Interviewer: The target is a PqqD family chaperone of lasso peptide biosynthesis, from Streptomyces: MRLAQSVSTLDTDDGTVLLHERDGKFYQLNATGSEVLSRLLAGERLPDVVSGIAERSGAVRETVHRDVTALIDRLRGAGLVAP

The starting nanobody, numbered sequentially: QVQLVESGGGLVQAGDSLRLSCAASGRTSSTNLAGWFRQALGKEREFVAVIALSSGSTYYTDSVKGRFTISRDNAKNTVYLQMNSLKPEDTAVYYCARASLTPRSGVSYVELFTYWGQGTQVTVSS

Computed backbone of the complex, before any changes:
């Protein structure tokens, strides 16, 4: 997974802001979403990212997987990431 | 409620510098992202620069990189745009804007900038 063309990121204390330069729209990720995006962009596999978050947070893995999948779908739907 | 007032615009010649200011008042502690946008006559508003108010992280559109600098003075609730080496194509109304980044459970959101200034005209003659 990679950022789509013309997408830039800005790190903030509250998470990552994604800028889609062609349409001028900004998107916010909270700290967890920023971690997920960063790890997937670095080439980590989805199951490993999900397992790491679930272990660290104590959350149910199925819930983490669903939330991570929903985030990825929204990023793809907004044109912010590519396979 | 946040009110934003731009100042510092004017008529200058190509190659000149200007510094724009954006003073914020109201509930400014709820806003943590600030930016500058511009709109030339007959064109859509376009992004110029953005700054995360807490971290100081910045990003610029390509056409202004190396010439414009966004900065902030959090004690004065003011954001600046230093514009150097101005070109006629920089002629536009410049708007400042602010956003509230709201931590939520893992999901991103579409549109952030909700507070806008009235704009200040910058005109660069050749």
């Amino acid at each position: 997974m990679r950022l789509a063309q013309s997408v830039s990121t800005l790190d903030t204390d509250d998470g990552t802001v994604l800028l889609h330069e062609r349409d001028g729209k900004f998107y916010q990720l909270n700290a967890t979403g920023s971690e997920v995006l960063s790890r997937l962009l670095a080439g980590e596999r989805l199951p490993d990212v999900v397992s790491g978050i679930a272990e660290r947070s104590g959350a149910v893995r199925e819930t983490v997987h669903r939330d991570v999948t929903a985030l990825i779908d929204r990023l793809r739907g907004a044109g912010l990431v590519a396979p | 409620q946040v009110q934003l007032v731009e100042s510092g615009g004017g008529l200058v010649q190509a190659g000149d510098s200007l510094r724009l200011s954006c003073a914020a008042s109201g509930r400014t502690s709820s806003t943590n992202l600030a930016g500058w946008f511009r709109q030339a006559l007959g064109k859509e508003r376009e992004f110029v620069a953005v700054i995360a108010l807490s971290s100081g992280s910045t990003y610029y559109t390509d056409s202004v990189k190396g010439r414009f600098t966004i900065s902030r003075d959090n004690a004065k609730n003011t954001v600046y745009l230093q514009m150097n080496s101005l070109k006629p194509e920089d002629t536009a109304v410049y708007y400042c804007a602010r956003a509230s980044l709201t931590p939520r459970s893992g999901v991103s959101y579409v549109e952030l900038f909700t507070y806008w200034g009235q704009g200040t005209q910058v005109t660069v003659s050749s």

Designer: Every structure and binding outcome here is a prediction, with no measured affinity behind it.

Interviewer: The first step changes the binder's threonine 102 to serine and valine 110 to glutamine, both in CDR3. What happens?

Designer: The modelled interaction is unchanged. Neither version docks convincingly, so the start remains the running best.

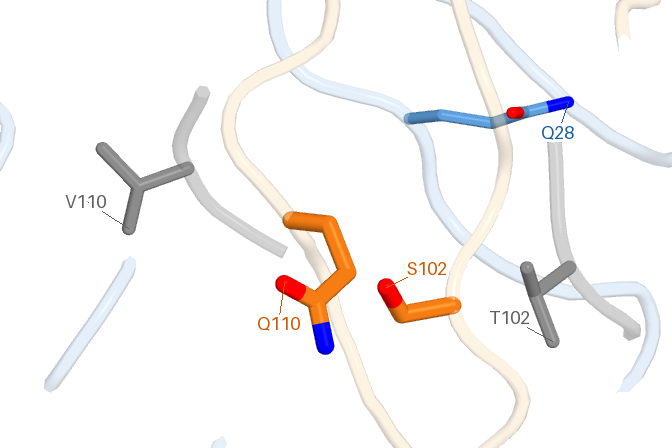
Binder positions 102 and 110 near target Gln28, with old side chains gray, new ones orange and target residues blue. Dashes in these pictures mark polar contacts in a single prediction; the text counts only contacts that most of the models share.

Interviewer: What about serine 55 to arginine and serine 57 to phenylalanine, in CDR2?

Designer: Again the prediction holds level. Added charge and aromatic bulk bring no reliable placement.

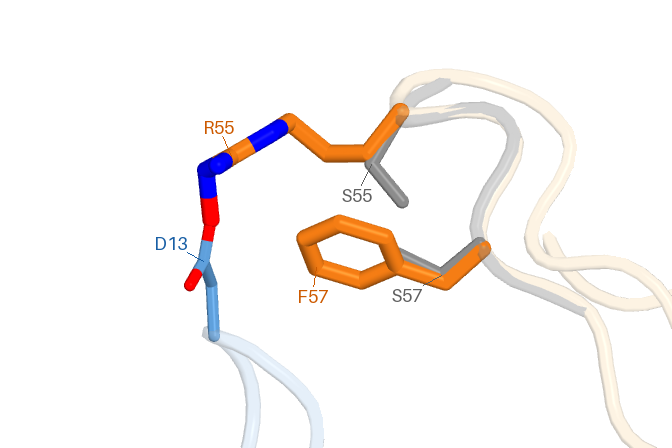
Serine 55 to arginine and serine 57 to phenylalanine, with target Asp13.

Interviewer: Arginine 104 to leucine and valine 110 to isoleucine?

Designer: No real change in the modelled interaction. CDR3 is greasier, but its position stays uncertain.

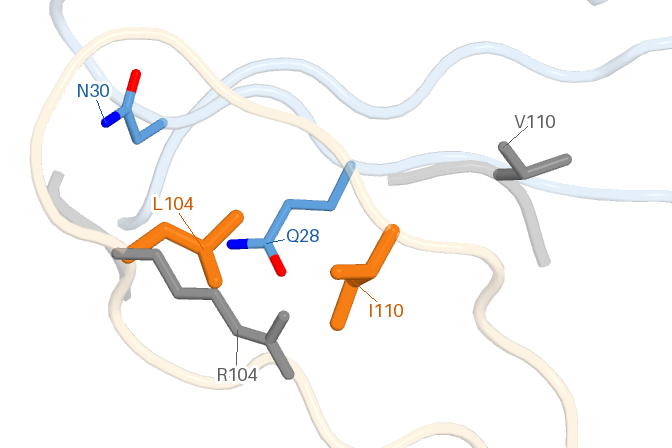
Arginine 104 to leucine and valine 110 to isoleucine, with target Gln28 and Asn30.

Interviewer: Asparagine 32 to lysine in CDR1, with glutamate 111 to methionine in CDR3?

Designer: Predicted binding is similar, and the more positive binder still has no settled orientation.

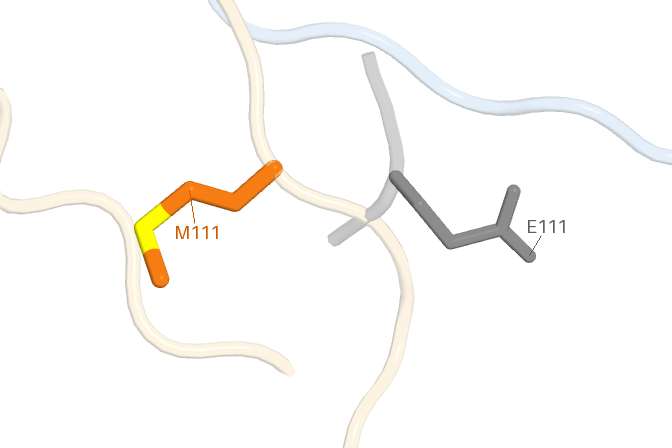
Glutamate 111 to methionine, with no target residue close enough to draw.

Interviewer: Serine 55 to lysine, with threonine 102 to serine?

Designer: The modelled interaction stays put. Like arginine, lysine yields no trustworthy contacts.

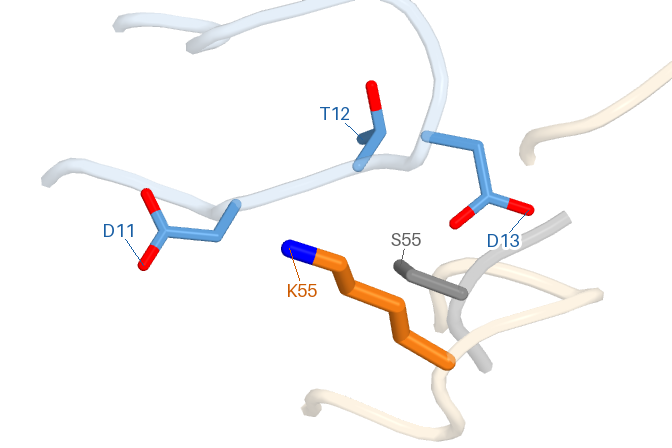
Serine 55 to lysine, with target Asp11, Thr12 and Asp13.

Interviewer: Asparagine 32 to alanine and glycine 106 to leucine?

Designer: Much the same prediction. Without dependable docking, that says little about either position.

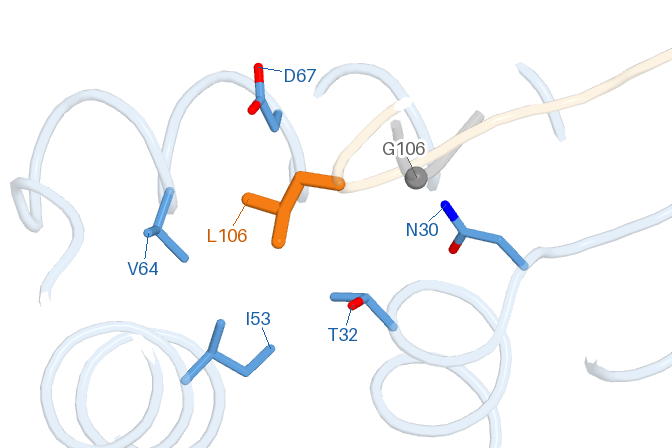
Glycine 106 to leucine, with target Asn30, Thr32, Ile53, Val64 and Asp67.

Interviewer: Threonine 58 to tryptophan in CDR2, and leucine 101 to phenylalanine in CDR3?

Designer: The modelled interaction hardly moves. Contacts do emerge, with Trp58 grazing target Leu10 and Phe101 resting against target Gln28, but the start remains the running best.

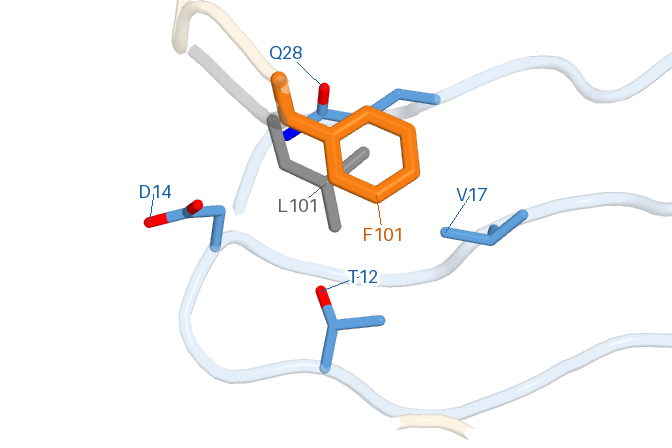
Leucine 101 to phenylalanine, with target Thr12, Asp14, Val17 and Gln28.

Interviewer: Alanine 99 to methionine and tyrosine 109 to phenylalanine, both in CDR3?

Designer: The modelled interaction gets much stronger, making this the running best. The binder now docks clearly. Met99 lies against target Phe26, while Phe109 nestles among target Tyr27, Leu29, Leu71, Arg74, Leu75 and Leu80, its backbone hydrogen-bonding to Arg74. That leucine-rich pocket plausibly prefers a ring without tyrosine's hydroxyl, which is costly to bury unpaired. The substitutions arrive together, though, so neither can take sole credit.

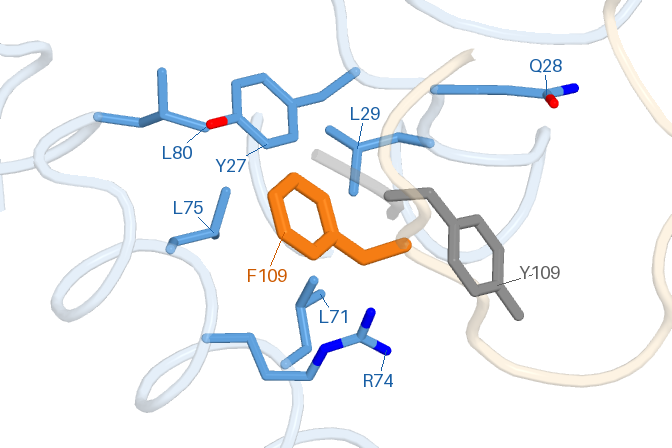
Tyrosine 109 to phenylalanine, with target Tyr27, Gln28, Leu29, Leu71, Arg74, Leu75 and Leu80.

Interviewer: From there, asparagine 32 to tyrosine and leucine 112 to tyrosine?

Designer: The modelled interaction gets far weaker, so both are dropped. Binder Leu112 pairs its backbone with target Phe26 and packs along Phe26, Tyr27 and Gln28; Tyr112 only brushes Phe26. Tyr32 reaches target Asp14, where asparagine has no steady partner, but binder Thr102, Arg104 and Val107 lose their holds on target Gln28, Asn30 and Asp67. The larger ring at 112 may be prying CDR3 away, although Tyr32 could contribute.

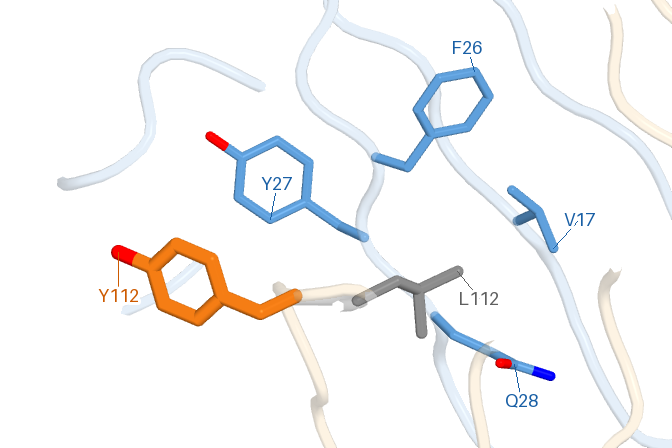
Leucine 112 to tyrosine, with target Val17, Phe26, Tyr27 and Gln28.

Interviewer: Serine 105 to proline and valine 110 to threonine, in CDR3?

Designer: Predicted binding is about equal, and the running best stands. Pro105 makes a backbone hydrogen bond to target Asn30, which serine only skims, and binder Ser108 gains a bond to Asn30 too. Thr110 keeps valine's backbone pairing with target Gln28. The contacts don't explain why the extra bonds bring no gain.

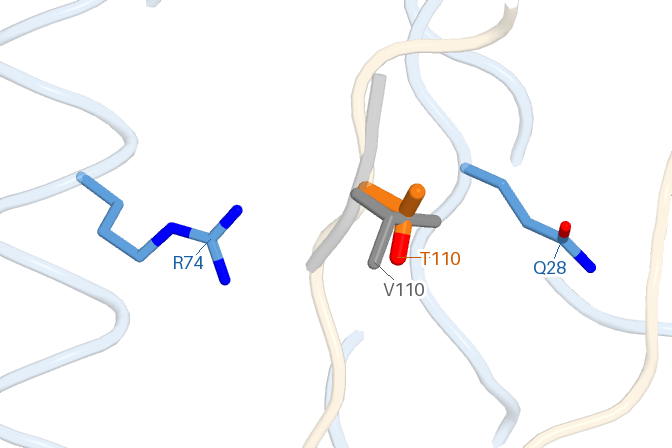
Valine 110 to threonine, with target Gln28 and Arg74.

Interviewer: Valine 107 to isoleucine and valine 110 to aspartate?

Designer: The modelled interaction gets stronger, and both join the running best. Binder Val107 touches target Asp67 and Leu71; isoleucine, a carbon larger, also reaches Thr32 and Val68, probably filling the space between these helices better. Asp110 preserves the pairing with target Gln28, and binder Ser108 again bonds to Asn30. Neither substitution is tested alone.

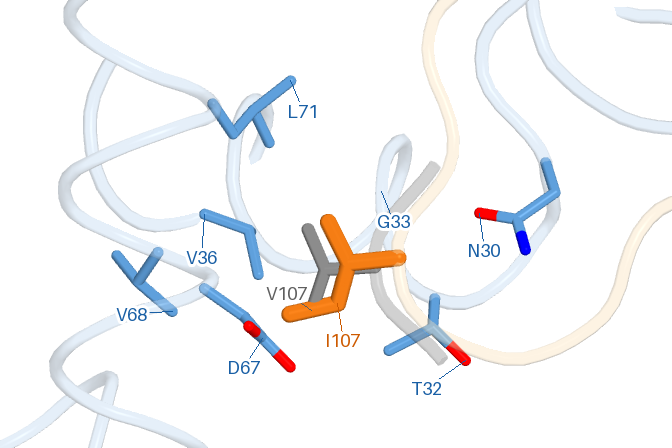
Valine 107 to isoleucine, with target Asn30, Thr32, Gly33, Val36, Asp67, Val68 and Leu71.

Interviewer: Alanine 34 to valine in CDR1, and aspartate 110 to isoleucine?

Designer: This pair strengthens the modelled interaction and becomes the running best. The contacts offer little explanation. Neither residue at 34 steadily touches the target, and Ile110 keeps the same backbone pairing. Binder Ser105 gains a backbone bond to target Asn30 while Ser108 loses a bond to it. Val34 might support the binder's loops from within, but that is conjecture.

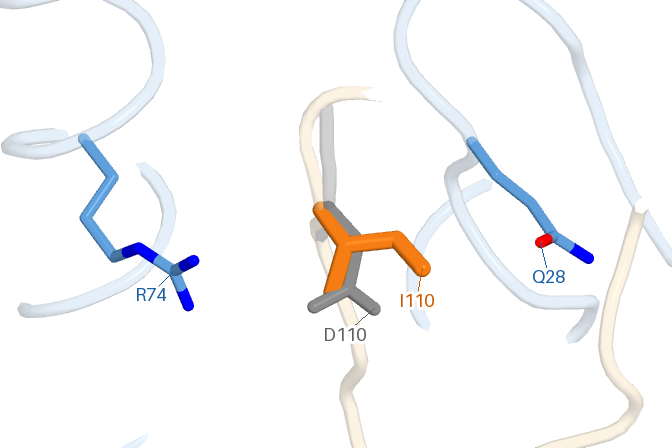
Aspartate 110 to isoleucine, with target Gln28 and Arg74.

Interviewer: Serine 55 to threonine, with isoleucine 110 to aspartate?

Designer: The prediction is essentially level, so neither is kept. Thr55 retains serine's hydrogen bond to the backbone of target Asp11 and adds contact with Thr12. Asp110 still pairs with target Gln28, and binder Ser108 regains its bond to Asn30. Position 110 seems tolerant, presumably because its backbone does the work.

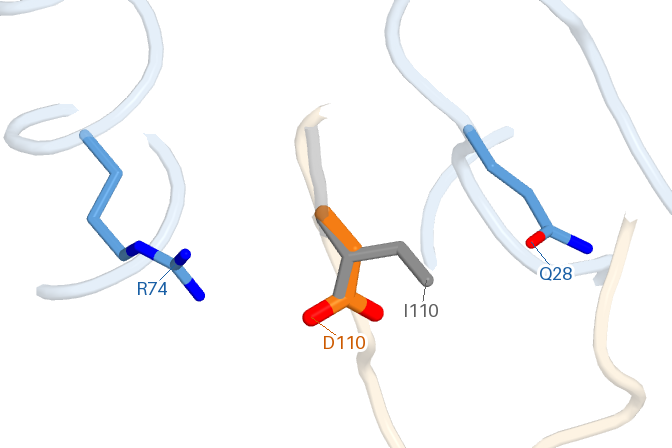
Isoleucine 110 to aspartate, with target Gln28 and Arg74.

Interviewer: Glycine 106 to proline, again with isoleucine 110 to aspartate?

Designer: Here the modelled interaction weakens sharply, and both are discarded. Binder Gly106 makes a backbone hydrogen bond to target Asn30; proline has no steady contact. Binder Leu101 leaves target Thr12 and Val17, and Thr102 loses its bond to Gln28, though binder Thr31 picks up that residue. Since Asp110 is tolerated elsewhere, proline is the likelier cause: it lacks a backbone NH and restricts how the loop bends.

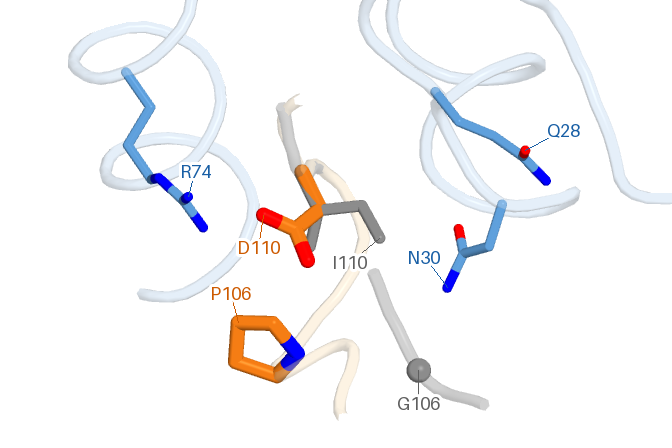
Glycine 106 to proline and isoleucine 110 to aspartate, with target Gln28, Asn30 and Arg74.

Interviewer: Alanine 52 to isoleucine in CDR2, with glycine 106 to proline?

Designer: Predicted binding is far weaker, leaving the running best in place. Binder Ala52's light touch on target Leu10 and Thr12 and Gly106's bond to Asn30 give way to no credible docking at all. That fits the suspicion about proline, while Ile52's share is unknown.

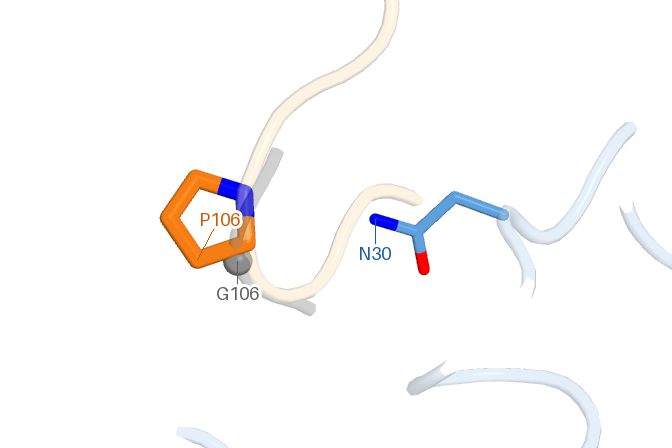
Glycine 106 to proline, with target Asn30.

Interviewer: Tyrosine 59 to phenylalanine in CDR2, and leucine 101 to lysine?

Designer: The modelled interaction gets much weaker, so neither carries forward. Binder Tyr59 hydrogen-bonds to target Ser8 and Glu21 and lies against Ser8 and Leu19; without the hydroxyl, only packing on Ser8 survives. Binder Leu101 covers target Thr12, Val17 and Gln28, whereas lysine merely grazes Asp14. Framework Phe37 and Phe47 lose target Gly24 and Glu21, and binder Thr102 loses its bond to Gln28. Removing a polar anchor or charging a hydrophobic contact could each be responsible.

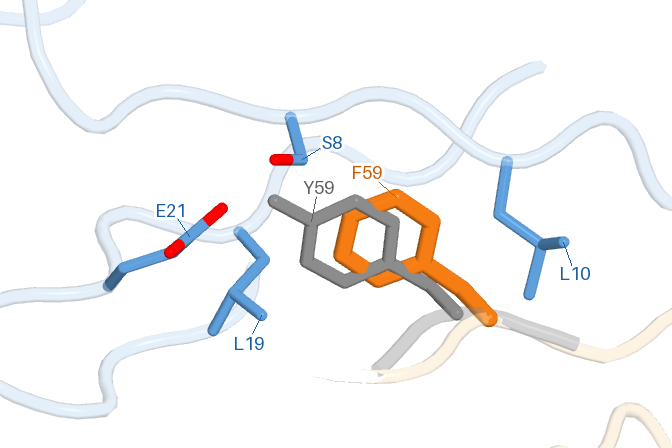
Tyrosine 59 to phenylalanine, with target Ser8, Leu10, Leu19 and Glu21.

Interviewer: Isoleucine 107 to aspartate and leucine 112 to glutamine?

Designer: A large weakening of the modelled interaction follows. Asp107 forms a salt bridge with target Arg74 and a backbone bond to Asn30, but abandons isoleucine's packing between the helices. Gln112 keeps the pairing with target Phe26 and bonds to Gln28, yet loses leucine's packing. Binder Phe47 and Val50 also leave Phe26, and Arg104 releases Asn30. The new polar contacts apparently cannot replace the buried hydrophobic surface.

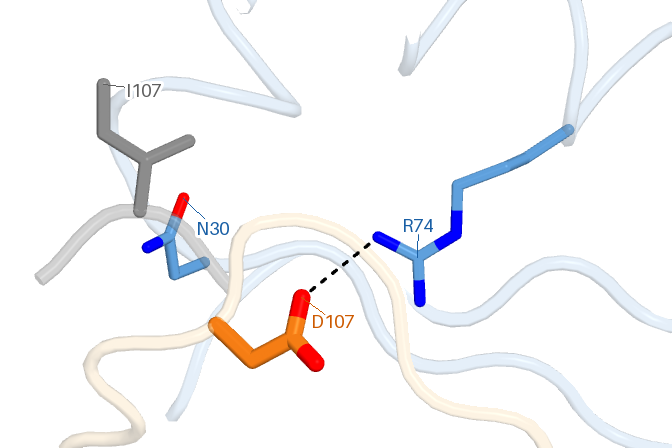
Isoleucine 107 to aspartate, with target Asn30 and Arg74.

Interviewer: Which design comes out best overall?

Designer: The one carrying Val34, Met99, Ile107, Phe109 and Ile110, predicted to bind far more strongly than the start: QVQLVESGGGLVQAGDSLRLSCAASGRTSSTNLVGWFRQALGKEREFVAVIALSSGSTYYTDSVKGRFTISRDNAKNTVYLQMNSLKPEDTAVYYCARMSLTPRSGISFIELFTYWGQGTQVTVSS

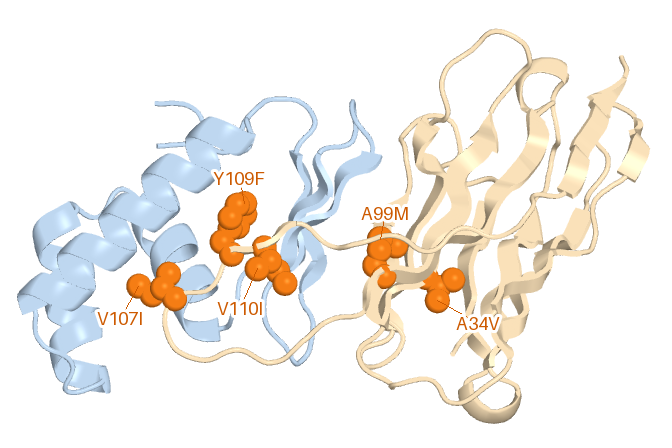
The final complex, with target pale blue, binder pale orange and side chains differing from the start as orange spheres.

Interviewer: What does this target want from a binder?

Designer: The predictions favor a CDR3 whose backbone pairs with target Phe26 and Gln28 and bonds to Asn30, anchored by hydrophobic side chains. On the binder, that means Phe109 in the leucine-rich pocket, Ile107 between the helices, Leu101 over target Val17, and Leu112 and Met99 joining framework Phe37 and Phe47 around target Phe26. They also favor keeping hydroxyls at binder Tyr59, for target Ser8 and Glu21, and at 55 and 57, for the Asp11 backbone. Position 110 accepts varied side chains.

Although each is tested only alongside another substitution, the predictions argue against proline at 106, charge at 101 or 107, phenylalanine at 59, and tyrosine or glutamine at 112.